# Nanobody mutations against a cupin domain-containing protein from Pseudoclavibacter alba

Target sequence: MMILTKHETLGTDKSGVRMQLIADASQTGGTATLQRVFLASNEPGASPHVHAYSFEAFFLQNGSMFFLEGECINEVRAGDVVLVPPGVHHAFAAGPCGAEANIVLTPGVERFDYFRLLAEVMEGRRPVGQLKEAGYIYDNVLVESANWEHFLLDHAITGERTEQM

Starting nanobody, numbered sequentially along the chain: QVKLEESGGGSVQAGGSLRLSCAASGHSFEDAIMGWFRQVPGKEREGVARITVKRDITWYADSVRDRFTISQDNAKNTVYLQMNSLKLEDTAIYYCTLRQGLGEAWAFGSAVWGQGTQVTVSS

Structure prediction before any mutation:
Amino acid sequence: MMILTKHETLGTDKSGVRMQLIADASQTGGTATLQRVFLASNEPGASPHVHAYSFEAFFLQNGSMFFLEGECINEVRAGDVVLVPPGVHHAFAAGPCGAEANIVLTPGVERFDYFRLLAEVMEGRRPVGQLKEAGYIYDNVLVESANWEHFLLDHAITGERTEQM
Amino acid sequence: QVKLEESGGGSVQAGGSLRLSCAASGHSFEDAIMGWFRQVPGKEREGVARITVKRDITWYADSVRDRFTISQDNAKNTVYLQMNSLKLEDTAIYYCTLRQGLGEAWAFGSAVWGQGTQVTVSS
Repeated sequence: MMILTKHETLGTDKSGVRMQLIADASQTGGTATLQRVFLASNEPGASPHVHAYSFEAFFLQNGSMFFLEGECINEVRAGDVVLVPPGVHHAFAAGPCGAEANIVLTPGVERFDYFRLLAEVMEGRRPVGQLKEAGYIYDNVLVESANWEHFLLDHAITGERTEQM
Repeated sequence: QVKLEESGGGSVQAGGSLRLSCAASGHSFEDAIMGWFRQVPGKEREGVARITVKRDITWYADSVRDRFTISQDNAKNTVYLQMNSLKLEDTAIYYCTLRQGLGEAWAFGSAVWGQGTQVTVSS
């Protein structure tokens, strides 16, 4: 039995997203990678992307999310589970009250360094090109969806915070 | 760090036109949303227009649709707001915004705001 009680957290209250890195693949014998995400109200979460290797499950704990799966966009709420098979293009964003979800990849991918790199890129300490190259290493390949971009704009899910007013 | 510099504000009579510009400098991602908000003193900021940098997809508030046009010049990292048929109620401080996205990465950056430019429409 392994009890994990302290988690590395990426992001801040001002970023609109926080991510807890619970267990990377090496900690589960390659069986799984475990994370938790917290999204502020109307925060875009993940751009369209695909995993070639792992099945991904989202367990909604609080609030709601919009999910792109292929070309379909659905709202899911606390208590729902979203299953994304390998090869399926997907994206997500917070609903009006924000969202919290537990995320499981199986089999696991040793990928927490991808998220650490991502945080450094967004803070301006590393060039964005390193992140795009890393996507192939960490099985997190960006794809494009005009449908998703239209949806985000039409529903004002763009992450502008009023704290600057 | 990304910085936004707005220009093109000023005073104009009702029915006139103005063109706002917003130049971005510093590091930025191609997968960004830029836009314009406006604020009348004592009221909340409201979105006016947005554009996705990569695909040139646009959105407009109903109050400005068909009068305002958002566009971009990627070679100059600049977004424009062409404001035609201006009305008294368009008087406000106009703010340029930029939000960067990248994979699972819209996550860790805050939106960037310009300092604002005053637009005043008179009768």

All structures and binding effects here are model predictions, not experimental findings.

## Candidate 1

The nanobody mutations were T to A at position 52 (CDR2) and W to I at position 106 (CDR3). T52 had hydrogen-bonded to target E149 and rested against target L153, while W106 only grazed target G45.

Predicted binding was greatly reduced, and the starting design remained the running best. The model could not place the candidate reliably. Alanine lacks the hydroxyl needed for the E149 bond, a possible cost, though neither mutation was tested alone.

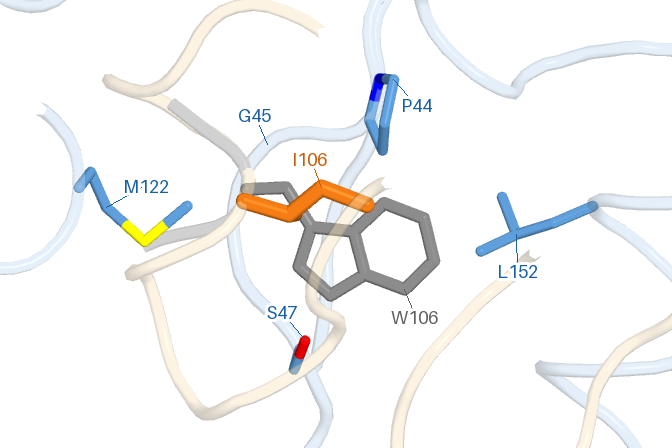
W to I at position 106 near target P44, G45 and S47, with the old side chain gray, the new one orange and target residues blue. In every panel, a dashed line is a polar contact in that particular model; the description keeps to bonds found in a majority of the models.

## Candidate 2

This candidate carried R to Y at position 50 (CDR2) and W to Y at position 106. R50 had lain against target L153 and T158 and formed a salt bridge with target E160, whereas W106 made little contact.

The predicted effect was strongly negative, and no dependable complex emerged. Neutral tyrosine cannot replace arginine's charge beside E160, which may explain part of the loss.

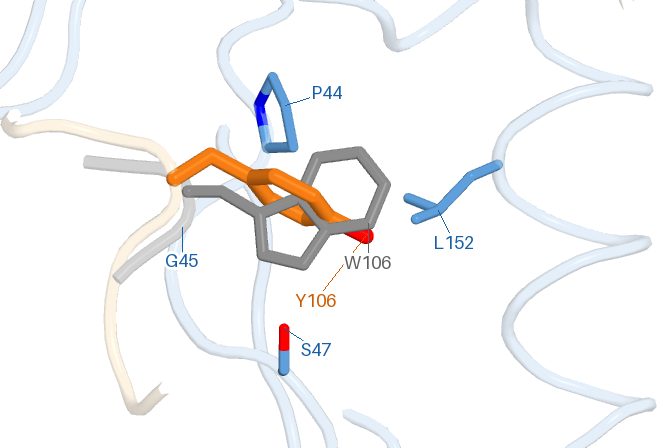
W to Y at position 106, with target P44, G45 and S47.

## Candidate 3

CDR3 received R to P at position 99 and E to Q at position 104. R99 had paired with target E43 and hydrogen-bonded to the target G159 backbone. E104 had brushed target A46, S47, Y114, L118 and N140.

By the model, the candidate was far less likely to bind, and its placement was uncertain. Proline can make neither of arginine's side-chain bonds and might also have distorted the base of the loop.

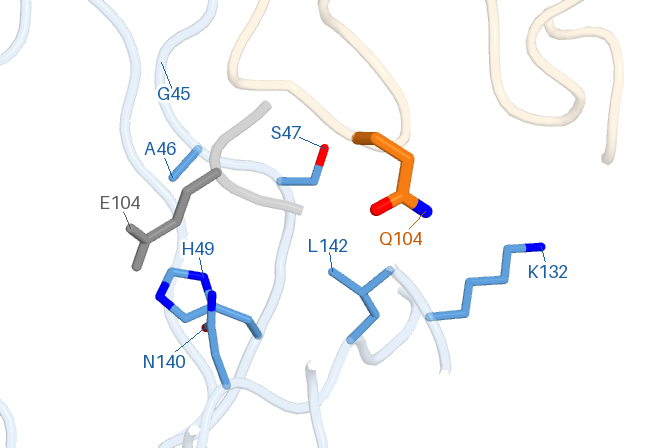
E to Q at position 104, overlaid on the earlier pose near target S47, H49 and N140.

## Candidate 4

The mutations were R to T at position 55 (CDR2) and W to T at position 106. R55 had lain across target E144, A146 and E149, forming salt bridges with the glutamates. W106 sat at the edge of target G45.

Predicted binding fell sharply. Without a trustworthy structure, the loss could not be traced to either threonine.

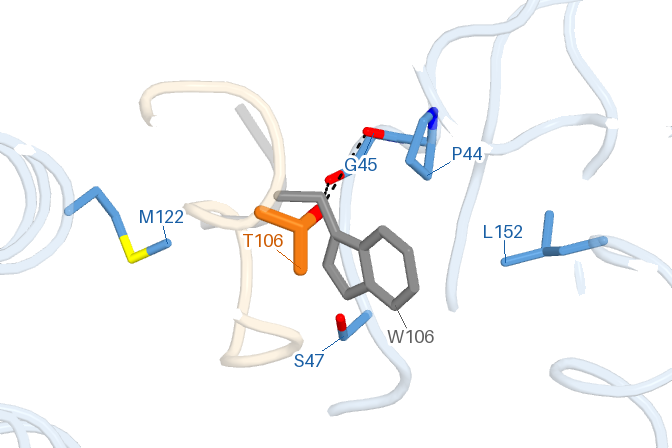
W to T at position 106, beside target P44, G45 and S47.

## Candidate 5

Two CDR3 residues changed, R to F at position 99 and S to I at position 110. R99 had bonded to target E43 and G159, and S110 to the backbone of target K14.

The predicted effect was large and negative, with no settled binding mode. Both mutations put hydrophobic groups where polar ones had been, plausibly leaving the target's charged and backbone groups without partners.

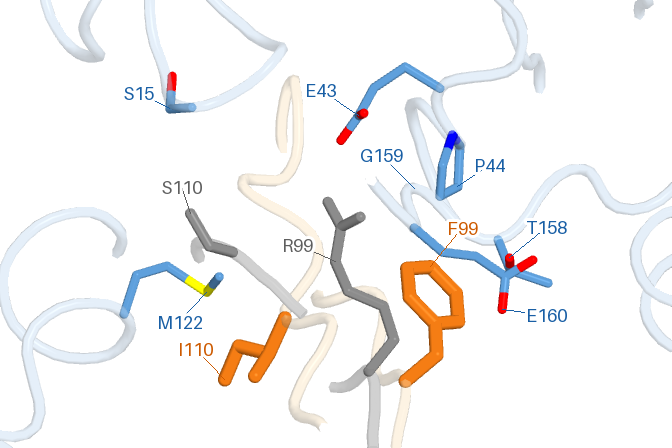
R to F at position 99 and S to I at position 110, with target S15, E43 and G159.

## Candidate 6

This candidate combined R to F at position 55, A to F at position 105 and A to N at position 111. R55 had paired with target E144 and E149. In CDR3, A105 had skimmed target G45 and L118, and A111 had touched target E160.

Predicted binding was reduced. F55 covered target E144, S145, A146 and E149 without salt bridges, F105 reached target V128 and L131, and N111 stayed against E160. Binder R99 gained a bond to the target T158 backbone, but binder F108 left target L10 and G11, and S110 lost its bond to target K14. The bulky F105 may have gained its hydrophobic contacts by displacing the rest of the loop.

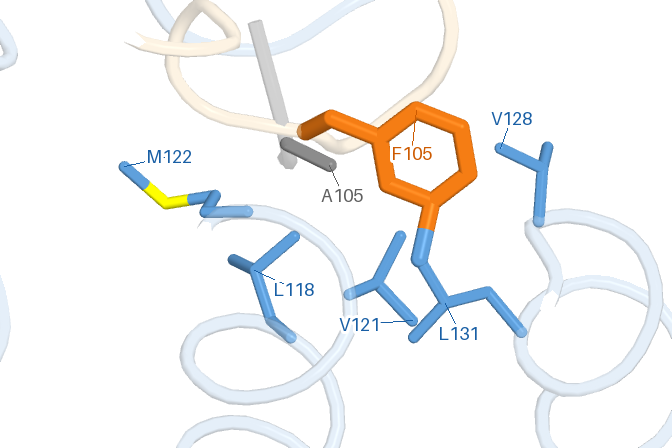
A to F at position 105, among target L118, M122, V128 and L131.

## Candidate 7

The mutations were R to Y at position 50, F to Y at position 108 and S to T at position 110. R50 had paired with target E160, and S110 had bonded to target K14. F108, in CDR3, had nestled among target L10, G11, L118, A119 and M122.

The model rated binding much less likely and found no reliable arrangement. Besides the charge lost at position 50, a hydroxyl at position 108 may have suited that nonpolar patch poorly.

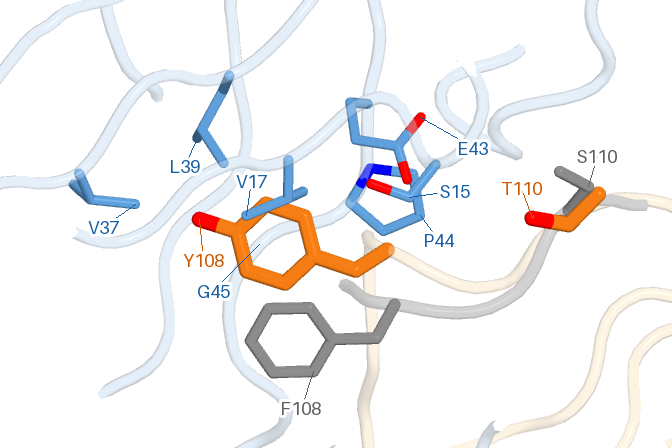
F to Y at position 108 and S to T at position 110, overlaid on the earlier pose near target S15, V17 and E43.

## Candidate 8

Here the mutations were F to I at position 29 (CDR1), R to G at position 55 and W to P at position 106. F29 had leaned on target V128, R55 had paired with target E144 and E149, and W106 had grazed target G45.

The predicted effect was negative. I29 held no lasting contact, G55 only brushed E149, and P106 lightly touched target G45, A46, L118 and M122. Contacts appeared to have been surrendered in CDR1 and CDR2 with little in return.

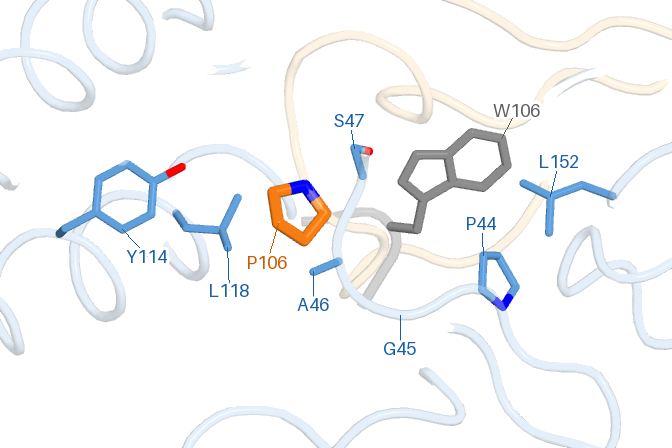
W to P at position 106, with target G45, A46 and L118.

## Candidate 9

This candidate had R to G at position 55, E to G at position 104 and A to P at position 107. R55 had engaged target E144 and E149. The CDR3 contacts had been faint, E104 near target S47, Y114 and N140, and A107 near target S15, V17, E43 and G45.

Predicted binding was greatly reduced, and the starting design was still the running best. No credible complex was obtained. Glycine loosens a backbone and proline restricts it, so CDR3 may have changed shape.

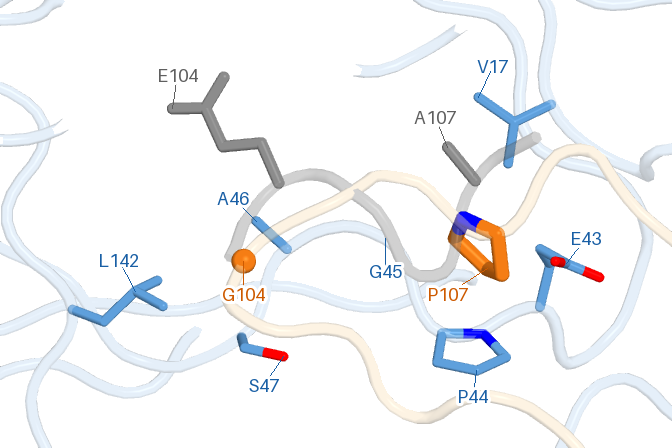
E to G at position 104 and A to P at position 107, overlaid on the earlier pose near target V17, E43 and S47.

## Candidate 10

The mutations were D to Y at position 31 (CDR1), R to K at position 99 and A to G at position 105. D31 had lacked a regular partner, R99 had bonded to target E43 and G159, and A105 had skimmed target G45 and L118.

Predicted binding was greatly improved, and this candidate became the running best, carrying all three mutations forward. Y31 settled against target L142, K99 kept the E43 salt bridge while touching target P44, and G105 had no persistent contact. Binder E30 gained a salt bridge with target K132, while binder T97 and W113 met target E160 and T162, respectively. Covering a loop leucine with an aromatic ring while preserving the charge at position 99 probably helped, although the individual contributions were not separated.

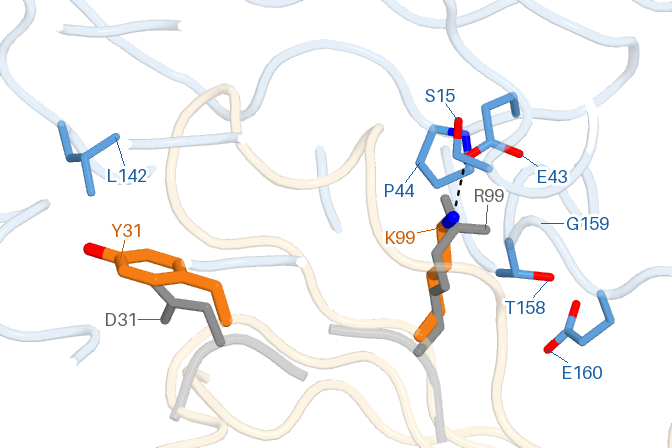
R to K at position 99 and D to Y at position 31, with target E43, P44 and L142.

## Candidate 11

The new running best received R to K at position 55, W to K at position 106 and F to Q at position 108. R55 had paired with target E144 and E149, W106 had rested on target V17, and F108 had occupied the patch around target L10 and L118.

The candidate was far less likely to bind, by the model, and could not be positioned reliably. Position 55 kept its charge, so suspicion fell on the charged and polar replacements facing hydrophobic surface.

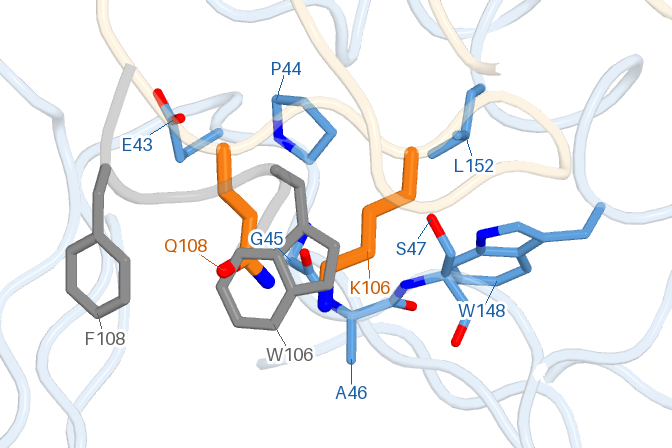
W to K at position 106 and F to Q at position 108, overlaid on the earlier pose near target E43, P44 and G45.

## Candidate 12

The mutations were E to K at position 30 (CDR1) and T to V at position 97 (CDR3). E30 had formed the salt bridge with target K132, and T97 had touched target E160.

The predicted effect was strongly negative. K30 found no stable partner, while V97 still met E160. Binder G105 and F108 gained contacts with target S47 and V17, respectively, but binder R50, K99 and L102 lost theirs with target T158, P44 and V128. Reversing the charge opposite K132 was a likely cause, though valine's share remained unknown.

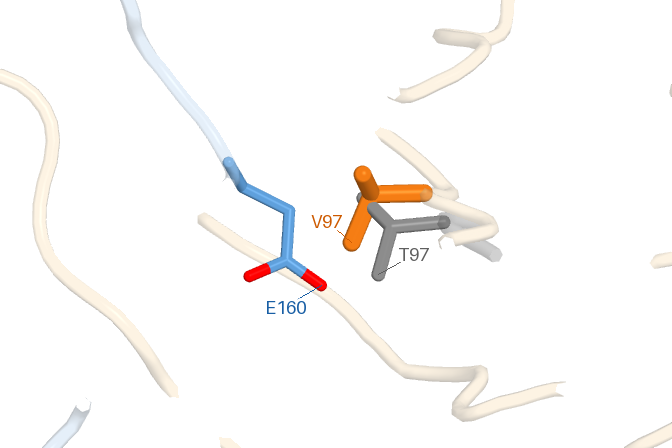
T to V at position 97, beside target E160.

## Candidate 13

This candidate paired R to G at position 55 with A to P at position 107. R55 had bonded to target E144 and E149, and A107 had brushed target S15, V17 and E43.

Predicted binding was reduced. G55 scarcely reached E149, while P107 fitted against target V17, P44 and G45. Binder T97 and K99 gained hydrogen bonds to target E160 and S15, and the backbone bond to target S47 shifted from binder G103 to G105. Binder R50 lost its bond to target T158, and L102 left target V128. The rearrangement apparently did not repay these losses and the missing side chain at position 55.

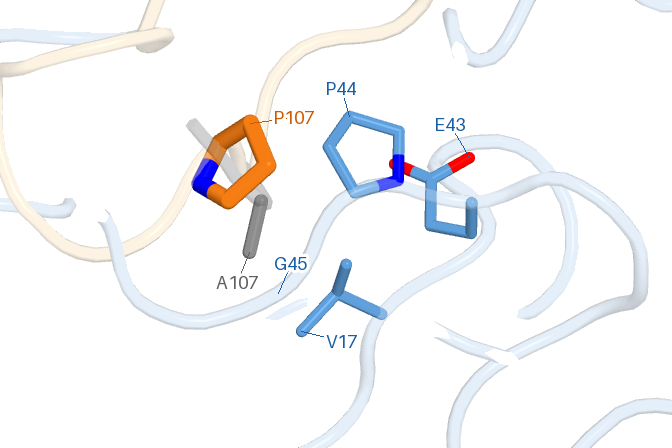
A to P at position 107, with target V17, P44 and G45.

## Candidate 14

The mutations were I to Y at position 33 (CDR1), R to P at position 50 and G to Q at position 103 (CDR3). I33 and R50 had both lain against target L153 and T158, with R50 also bonding to target T158 and E160. The G103 backbone had hydrogen-bonded to target S47.

Predicted binding dropped steeply, leaving no dependable structure. Tyrosine and glutamine may have crowded close contacts, and proline removed the charge facing E160.

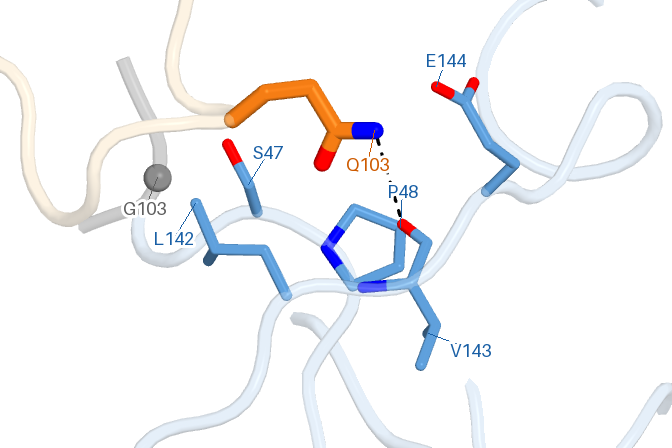
G to Q at position 103, near target S47, P48 and L142.

## Candidate 15

This candidate carried R to Y at position 50, T to F at position 58 (CDR2) and W to M at position 106. R50 had bonded to target T158 and E160, T58 had grazed target L153, and W106 had rested on target V17.

The predicted effect was large and negative, and the placement was unresolved. Every candidate lacking R50 had fared this way, suggesting that its salt bridge mattered, though each also carried other mutations.

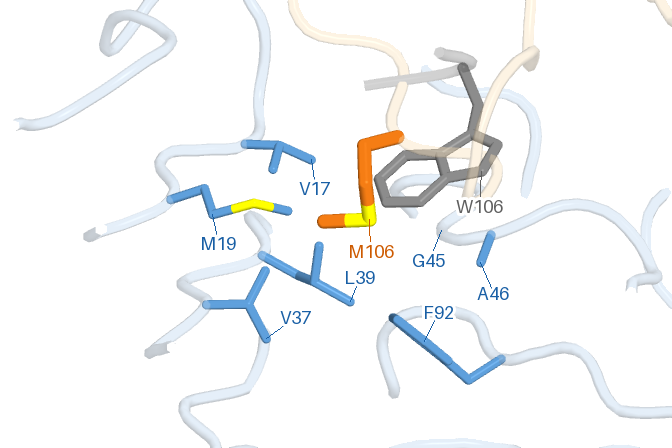
W to M at position 106, overlaid on the earlier pose near target V17, M19 and V37.

## Candidate 16

The mutations were R to S at position 55 and W to P at position 106. R55 had formed salt bridges with target E144 and E149, and W106 had touched target V17.

Predicted binding was improved, and the candidate became the running best. S55 hydrogen-bonded to E149, and P106 sat against target strand residues V17 and M19. Binder E104 gained a backbone hydrogen bond to target Y114. Binder F108 gained one to target S15 and reached V17, while leaving target M122.

The R55 salt bridges therefore seemed dispensable. Serine kept a polar link that glycine could not, and proline may have helped seat CDR3. Neither could be credited alone, since P106 had also appeared in candidate 8, with different companions and reduced predicted binding.

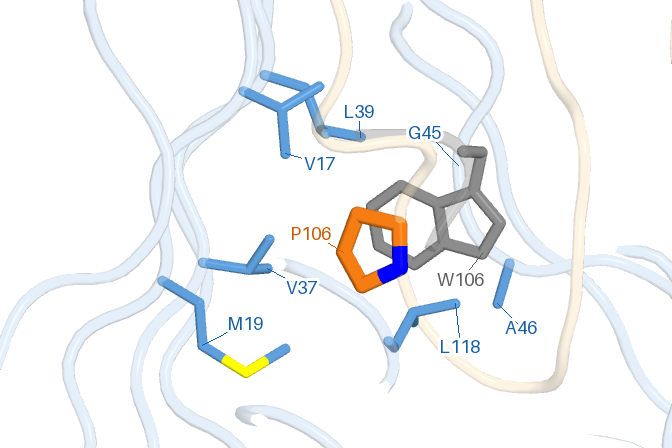
W to P at position 106, with the old binder overlaid on the new pose near target V17, M19 and L118.

## What the predictions favored

Candidate 16 was the best overall, with a confidently modelled interface and predicted binding far above the start. It retained Y31, S55, K99, G105 and P106.

Final sequence: QVKLEESGGGSVQAGGSLRLSCAASGHSFEYAIMGWFRQVPGKEREGVARITVKSDITWYADSVRDRFTISQDNAKNTVYLQMNSLKLEDTAIYYCTLKQGLGEGPAFGSAVWGQGTQVTVSS

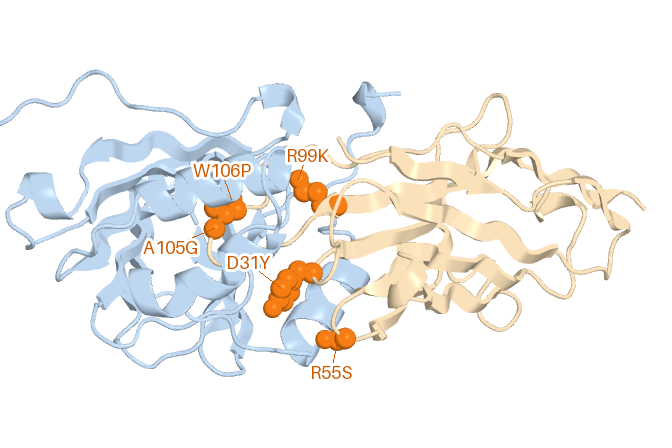
The whole final complex, with the target pale blue, the binder pale orange and side chains that differ from the start as orange spheres.

The predictions favored matched charges: binder R50 opposite target E160, K99 opposite target E43, K54 opposite target E144, and E30 opposite target K132. Small hydroxyl side chains at binder positions 52 and 55 suited target E149.

Nonpolar target surfaces favored hydrophobic partners. Binder I33, I57 and W59 covered the helical surface around target A146 and L153, and Y31 covered target L142. In CDR3, L102 met target M122, V128 and L131, while P106 and F108 shared target V17 and M19, with F108 extending to target L10 and L118. Glycines at binder positions 103 and 105 probably left room for this close fit.

The predictions argued against removing the positive charge at binder position 50 or 99, reversing the charge at 30, adding polarity at 108, or adding bulk at 103 or 105. Because mutations were always tested in combination, these preferences remained inferences.